The target is a STAS/SEC14 domain-containing protein from Sphingomonadaceae.

Target sequence: MFELSYDPKRVLLHVVQRGYWSLPVFRDFEAAFLKIHAEIRRTHRHYRVLADCRDYAVQSAEVGEAFASLFTKLMAENHGHYAILAASALNKLQAKRAIPQPNVQVFTDQDAAMAWLFEPGSLPD

Starting nanobody binder, numbered sequentially along the chain: QVQLVESGGGMVQPGGSLRLSCAASGFISFNARESWVRRAPGKGPEWVSTIRVFEGDTSYADSVKGRFTISRDNAKNTLYLQMNSLKPEDTALYYCARTDSSESEGEKIHWGQGTQVTVSS

Every structure and binding outcome here is a computed prediction, and none has been measured.

Problem: Would you expect S to T at position 101, in CDR3, to loosen this binder's hold on the target?

Solution: No, the predicted hold is about the same. Neither residue keeps steady contact with the target, which may be why the extra methyl group matters little. Elsewhere, binder F30 gains contact with target F2 and loses it with K35. The starting design remains the current lead, and only edits that improve on it are carried forward.

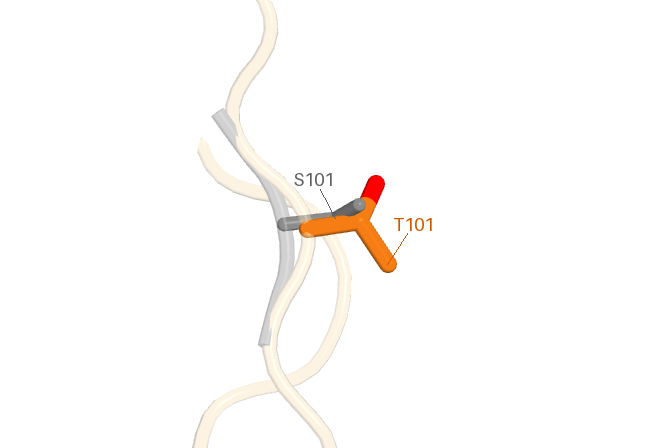
S to T at binder position 101, with the old side chain gray, the new one orange, and no target residue (blue in close-ups) near enough to draw. In every panel, a dashed line is a polar contact in that particular model; the description keeps to bonds found in a majority of the models.

Problem: If we change F to N at position 30, in CDR1, do we lose affinity?

Solution: Yes, predicted affinity falls sharply. Binder F30 forms a backbone-to-backbone hydrogen bond with target strand residue L4, and packs against L4 and the target's helical A32, K35 and I36. With asparagine, the binder cannot be placed reliably. A small polar amide probably cannot replace a ring lying between strand and helix.

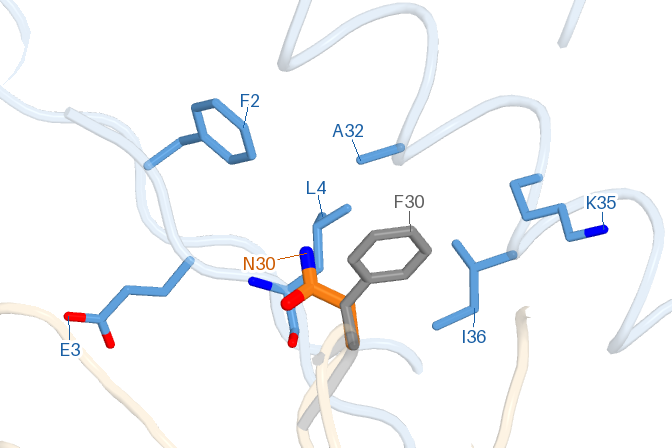
F to N at binder position 30, overlaid on the earlier pose, with target F2, E3, L4, A32, K35 and I36.

Problem: Does the binder bind the target better with E to L at position 103, in CDR3?

Solution: Yes, it is predicted to bind better. The glutamate rests against target M1 and hydrogen-bonds through its backbone to target E3. Leucine keeps both interactions and adds packing with target F2, E3, V16 and R18. It likely helps by covering more strand surface and removing a negative charge near E3. L103 joins the current lead.

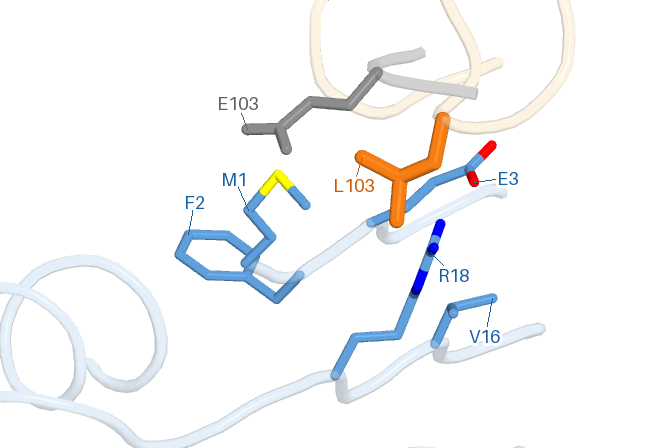
E to L at binder position 103, with target M1, F2, E3, V16 and R18.

Problem: Would you expect E to L at position 105, in CDR3, to loosen the hold?

Solution: Yes, the modelled hold loosens greatly. Neither residue has a lasting contact with the target, though binder L103 loses its packing with target V16. The edit may disturb the loop's shape, but the contacts do not explain so large a loss.

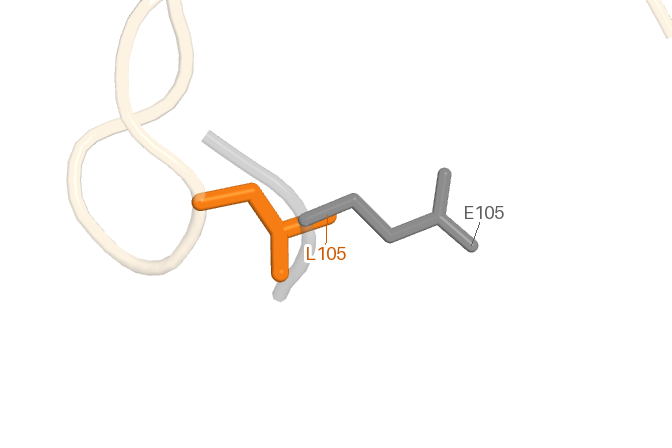
E to L at binder position 105, with no target residue close enough to show.

Problem: If we change F to H at position 54, in CDR2, do we lose affinity?

Solution: Yes, computed affinity drops steeply. Binder F54 lies against I36 and E39 on the target helix, while the histidine variant has no dependable bound arrangement. Histidine is aromatic too, but is probably too small or too polar for this patch.

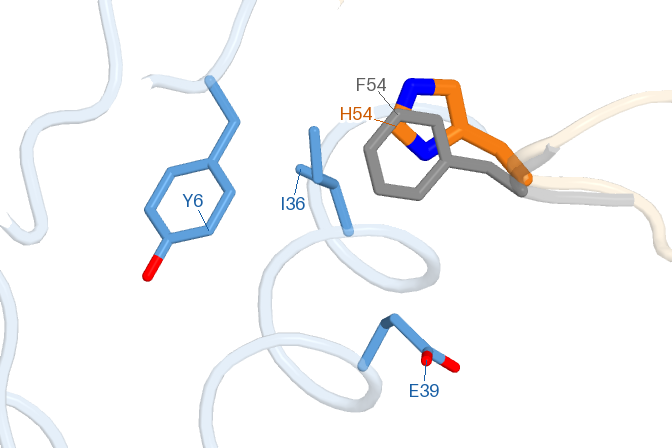
F to H at binder position 54, overlaid on the earlier pose, with target Y6, I36 and E39.

Problem: Does the binder bind better with I to D at position 28, in CDR1?

Solution: No, predicted binding is far worse. Binder I28 shares a backbone hydrogen bond with target Y6 and touches target P8. With aspartate, the binder's placement becomes uncertain. A charged side chain may unsettle the backbone pairing, especially near the target's acidic D7.

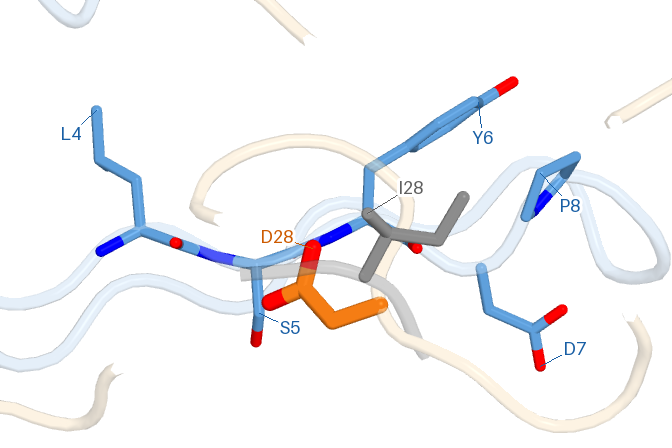
I to D at binder position 28, overlaid on the earlier pose, with target L4 through P8.

Problem: Would you expect R to T at position 33, in CDR1, to loosen the hold?

Solution: Yes, the predicted hold loosens. Neither arginine nor threonine steadily touches the target, so the contacts offer no explanation. Binder R33 might instead support the shape of the binding loops.

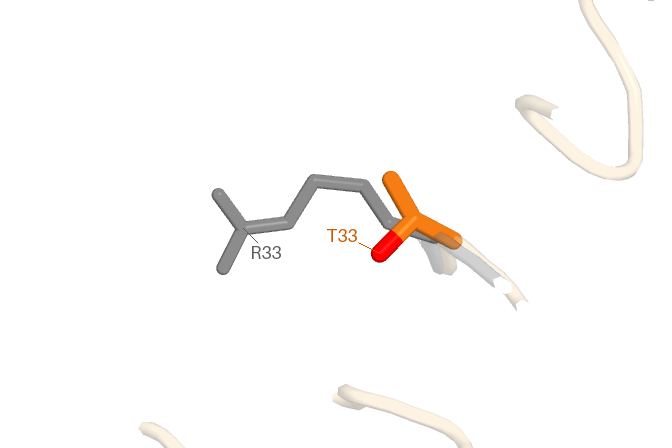
R to T at binder position 33, with no target residue near enough to draw.

Problem: If we change F to I at position 54, do we lose affinity?

Solution: Yes, predicted affinity falls a long way. The ring's packing against target I36 and E39 gives way to a complex with no trustworthy geometry. Being hydrophobic is apparently not enough, and isoleucine may lack the reach and flat face of phenylalanine.

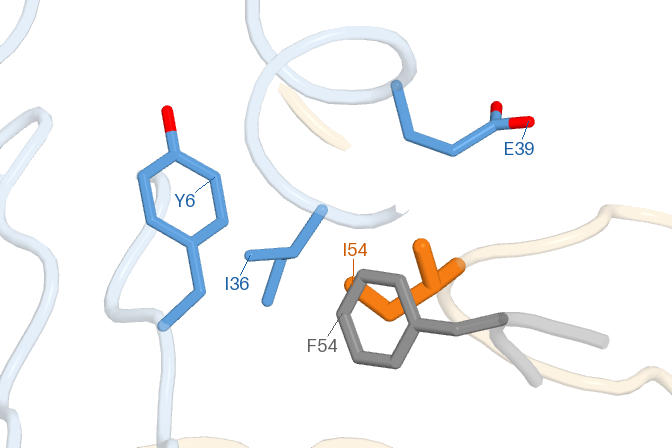
F to I at binder position 54, with target Y6, I36 and E39.

Problem: Does the binder bind better with F to V at position 30?

Solution: No, modelled binding is worse. Valine keeps the backbone bond to target L4 and the packing with L4 and I36, but no longer reaches A32 or K35. Binder E55 gains a salt bridge to target K35, while binder I28 loses target P8. The new charge pair seemingly cannot make up for the lost packing.

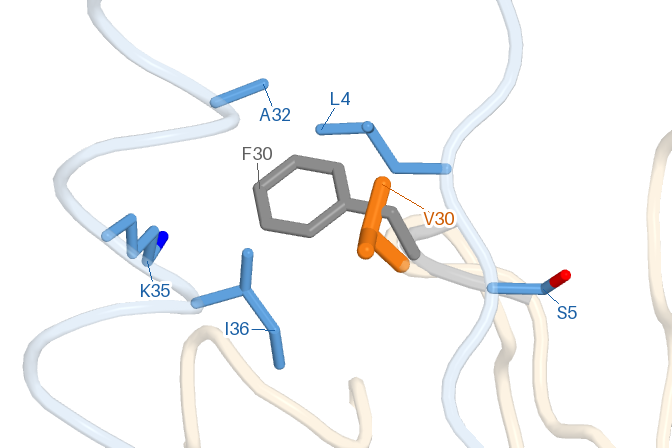
F to V at binder position 30, with target L4, S5, A32, K35 and I36.

Problem: Would you expect F to S at position 30 to loosen the hold?

Solution: Yes, the computed hold is much looser, and no convincing bound structure emerges. Serine offers little nonpolar surface to replace the ring against target L4, A32, K35 and I36. As with asparagine, losing both bulk and hydrophobicity is the likely cause.

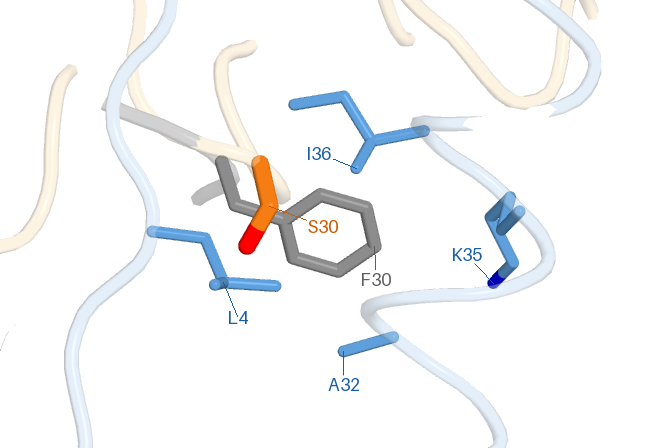
F to S at binder position 30, with target L4, A32, K35 and I36.

Problem: If we change F to L at position 54, do we lose affinity?

Solution: Yes, predicted affinity falls. The binder shifts, and leucine meets target F2 and A32 instead of I36 and E39. Binder N31 gains packing with target E3 and a hydrogen bond to the backbone of target L4, and binder F30 trades target A32 for Y6. Binder F27 and I28 lose target L12 and P8, respectively. Leucine costs less than histidine or isoleucine, but the original seating seems to depend on phenylalanine.

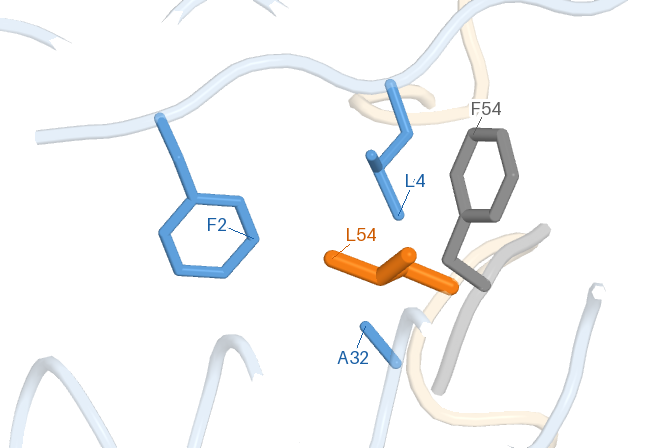
F to L at binder position 54, with the old binder overlaid on the new pose, beside target F2, L4 and A32.

Problem: Does the binder bind better with F to V at position 27, in CDR1?

Solution: Yes, predicted binding improves. Phenylalanine spreads over target S5, Y6, D7, L12 and H14, whereas valine packs only against D7. Binder I28 also loses target P8. The shrinking contacts do not explain the gain, though a compact, beta-branched residue may suit the extended backbone beside the target strand. The current lead now carries V27 and L103.

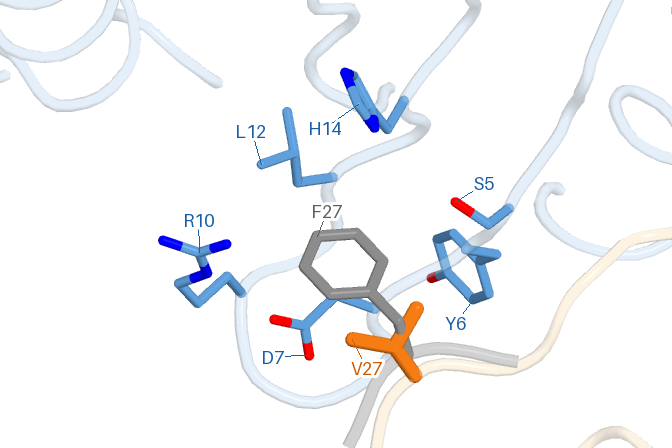
F to V at binder position 27, with target S5, Y6, D7, R10, L12 and H14.

Problem: Would you expect S to T at position 29, in CDR1, to loosen the hold?

Solution: No, the modelled hold is essentially unchanged. Both residues only graze target L4 and S5, so the added methyl group appears to find little to grip or collide with. The current lead keeps S29.

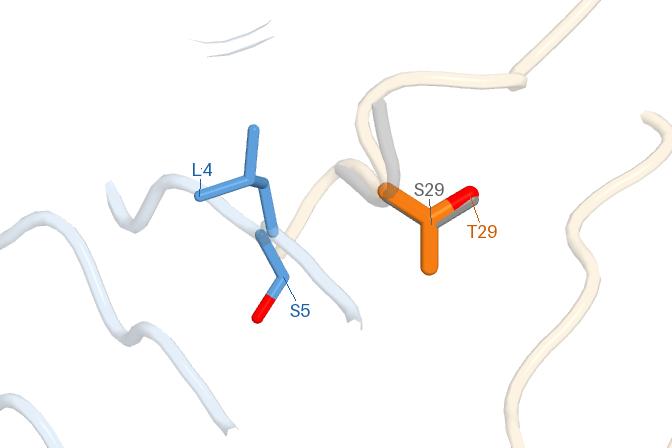
S to T at binder position 29, with target L4 and S5.

Problem: If we change F to V at position 30, now alongside binder V27, do we lose affinity?

Solution: Yes, predicted affinity falls heavily. Phenylalanine links target L4 to A32, K35 and I36, and this time the valine variant cannot be positioned with confidence. The same edit costs less when binder F27 is present, suggesting that the trimmed loop relies more on F30.

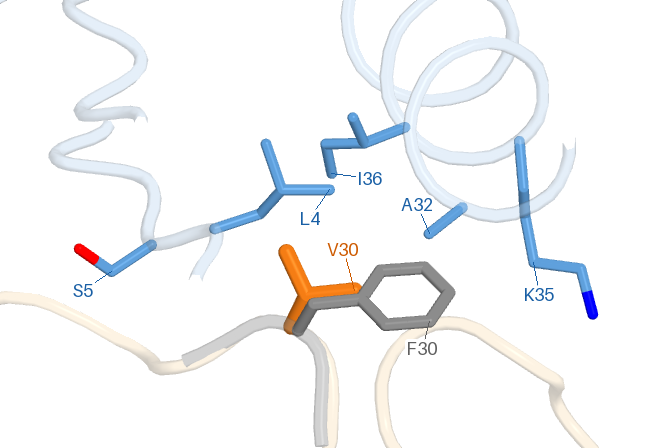
F to V at binder position 30, with target L4, S5, A32, K35 and I36.

Problem: Does the binder bind better with G to S at position 26, in CDR1?

Solution: No, computed binding is much worse. Glycine lightly brushes target Y6 and P8, while serine makes no consistent contact. The loss comes despite new packing of binder V27, I28 and A75 against target Y6, P8 and T43, respectively. The contacts leave this unexplained, but glycine may allow a backbone bend that serine resists.

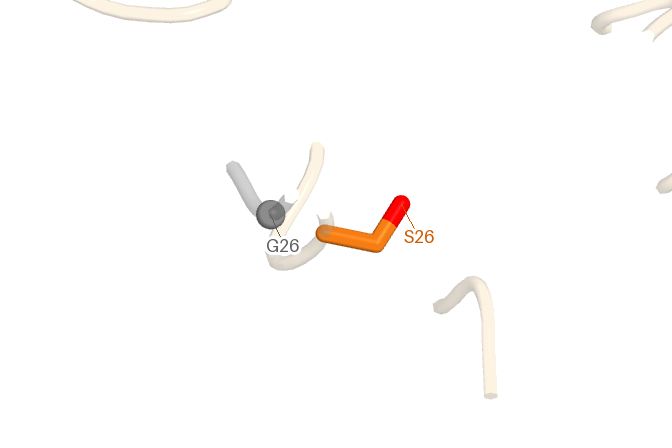
G to S at binder position 26, with no target residue close enough to show.

Problem: Would you expect I to S at position 28 to loosen the hold?

Solution: Yes, the predicted hold weakens greatly. In the current lead, I28 pairs its backbone with target Y6, and with serine no reliable binding position is found. Serine could in principle form that bond, as could aspartate, so isoleucine's hydrophobic, strand-favoring side chain may be what keeps the backbone aligned.

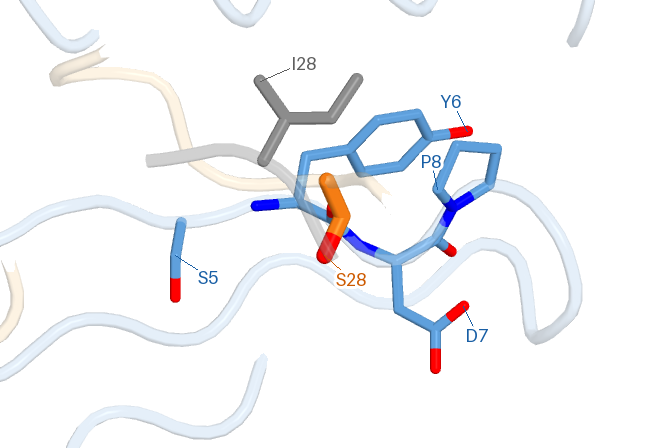
I to S at binder position 28, overlaid on the earlier pose, with target S5, Y6, D7 and P8.

Problem: If we change F to I at position 30, do we lose affinity?

Solution: Yes, modelled affinity drops sharply. Isoleucine preserves the backbone bond to target L4 and the packing with L4 and I36, but gives up A32 and K35. Like valine, it seems too short to cover the helix as the ring does.

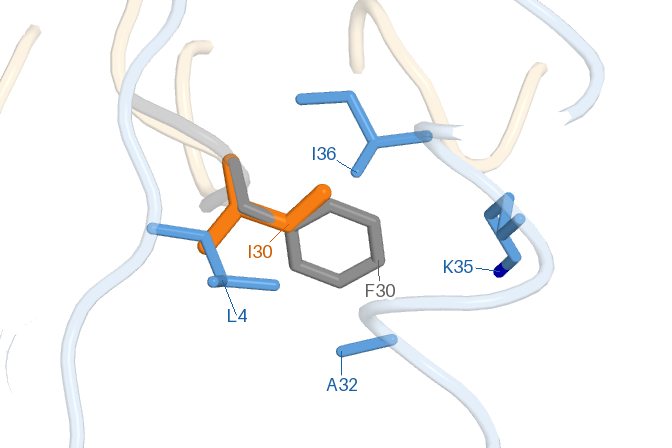
F to I at binder position 30, with target L4, A32, K35 and I36.

Problem: Does the binder bind better with D to Q at position 100, in CDR3?

Solution: Yes, it is predicted to bind better. Neither residue stays in contact with the target, so the cause is unclear. Removing a negative charge may favor a useful loop shape or ease repulsion from acidic target residues. Q100 joins the current lead.

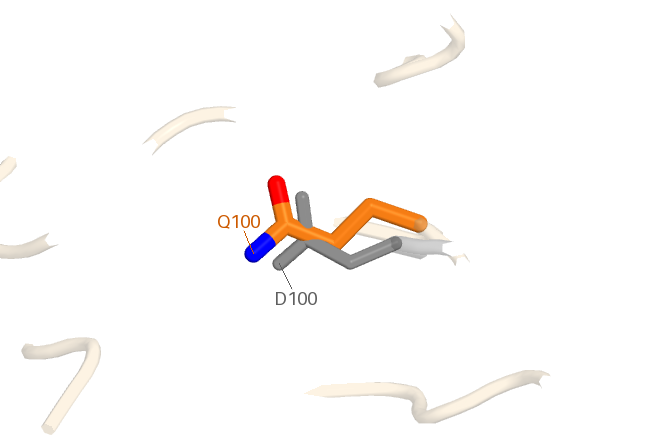
D to Q at binder position 100, with no target residue near enough to draw.

The best design overall combines F to V at position 27, D to Q at position 100 and E to L at position 103. It is predicted to bind far better than the start, with moderate confidence in the modelled interface.

Final sequence: QVQLVESGGGMVQPGGSLRLSCAASGVISFNARESWVRRAPGKGPEWVSTIRVFEGDTSYADSVKGRFTISRDNAKNTLYLQMNSLKPEDTALYYCARTQSSLSEGEKIHWGQGTQVTVSS

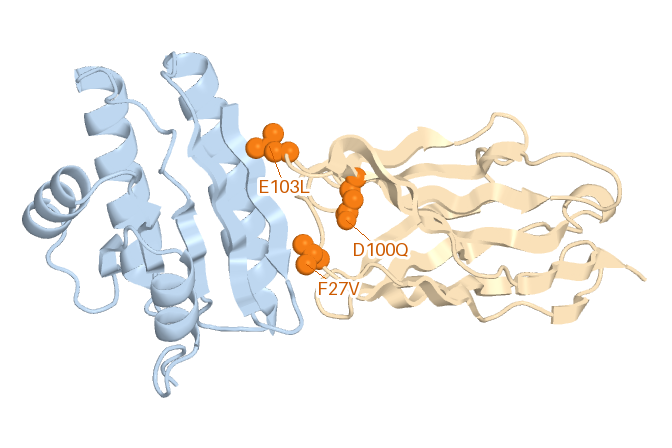
The whole final complex, with the target pale blue, the binder pale orange and the side chains that differ from the start as orange spheres.

The predictions favor a binder that pairs with the target's strand and covers the neighboring helix. Binder I28 and F30 make the backbone bonds to target Y6 and L4, and isoleucine fares far better at 28 than the polar residues tried. Phenylalanine is preferred both at binder position 30, against target L4, A32, K35 and I36, and at 54, against target I36 and E39. Framework residues N74 and A75 meet target E39 and T43, though no trial tests them.

Around this core, the predictions favor hydrophobic leucine at binder position 103, over target M1, E3, V16 and R18, along with compact valine at 27 and neutral glutamine at 100. They argue against smaller or more polar side chains at 28, 30 and 54. They also favor keeping binder G26, R33 and E105, where the edits tried weaken predicted binding even though these residues have little or no contact with the target.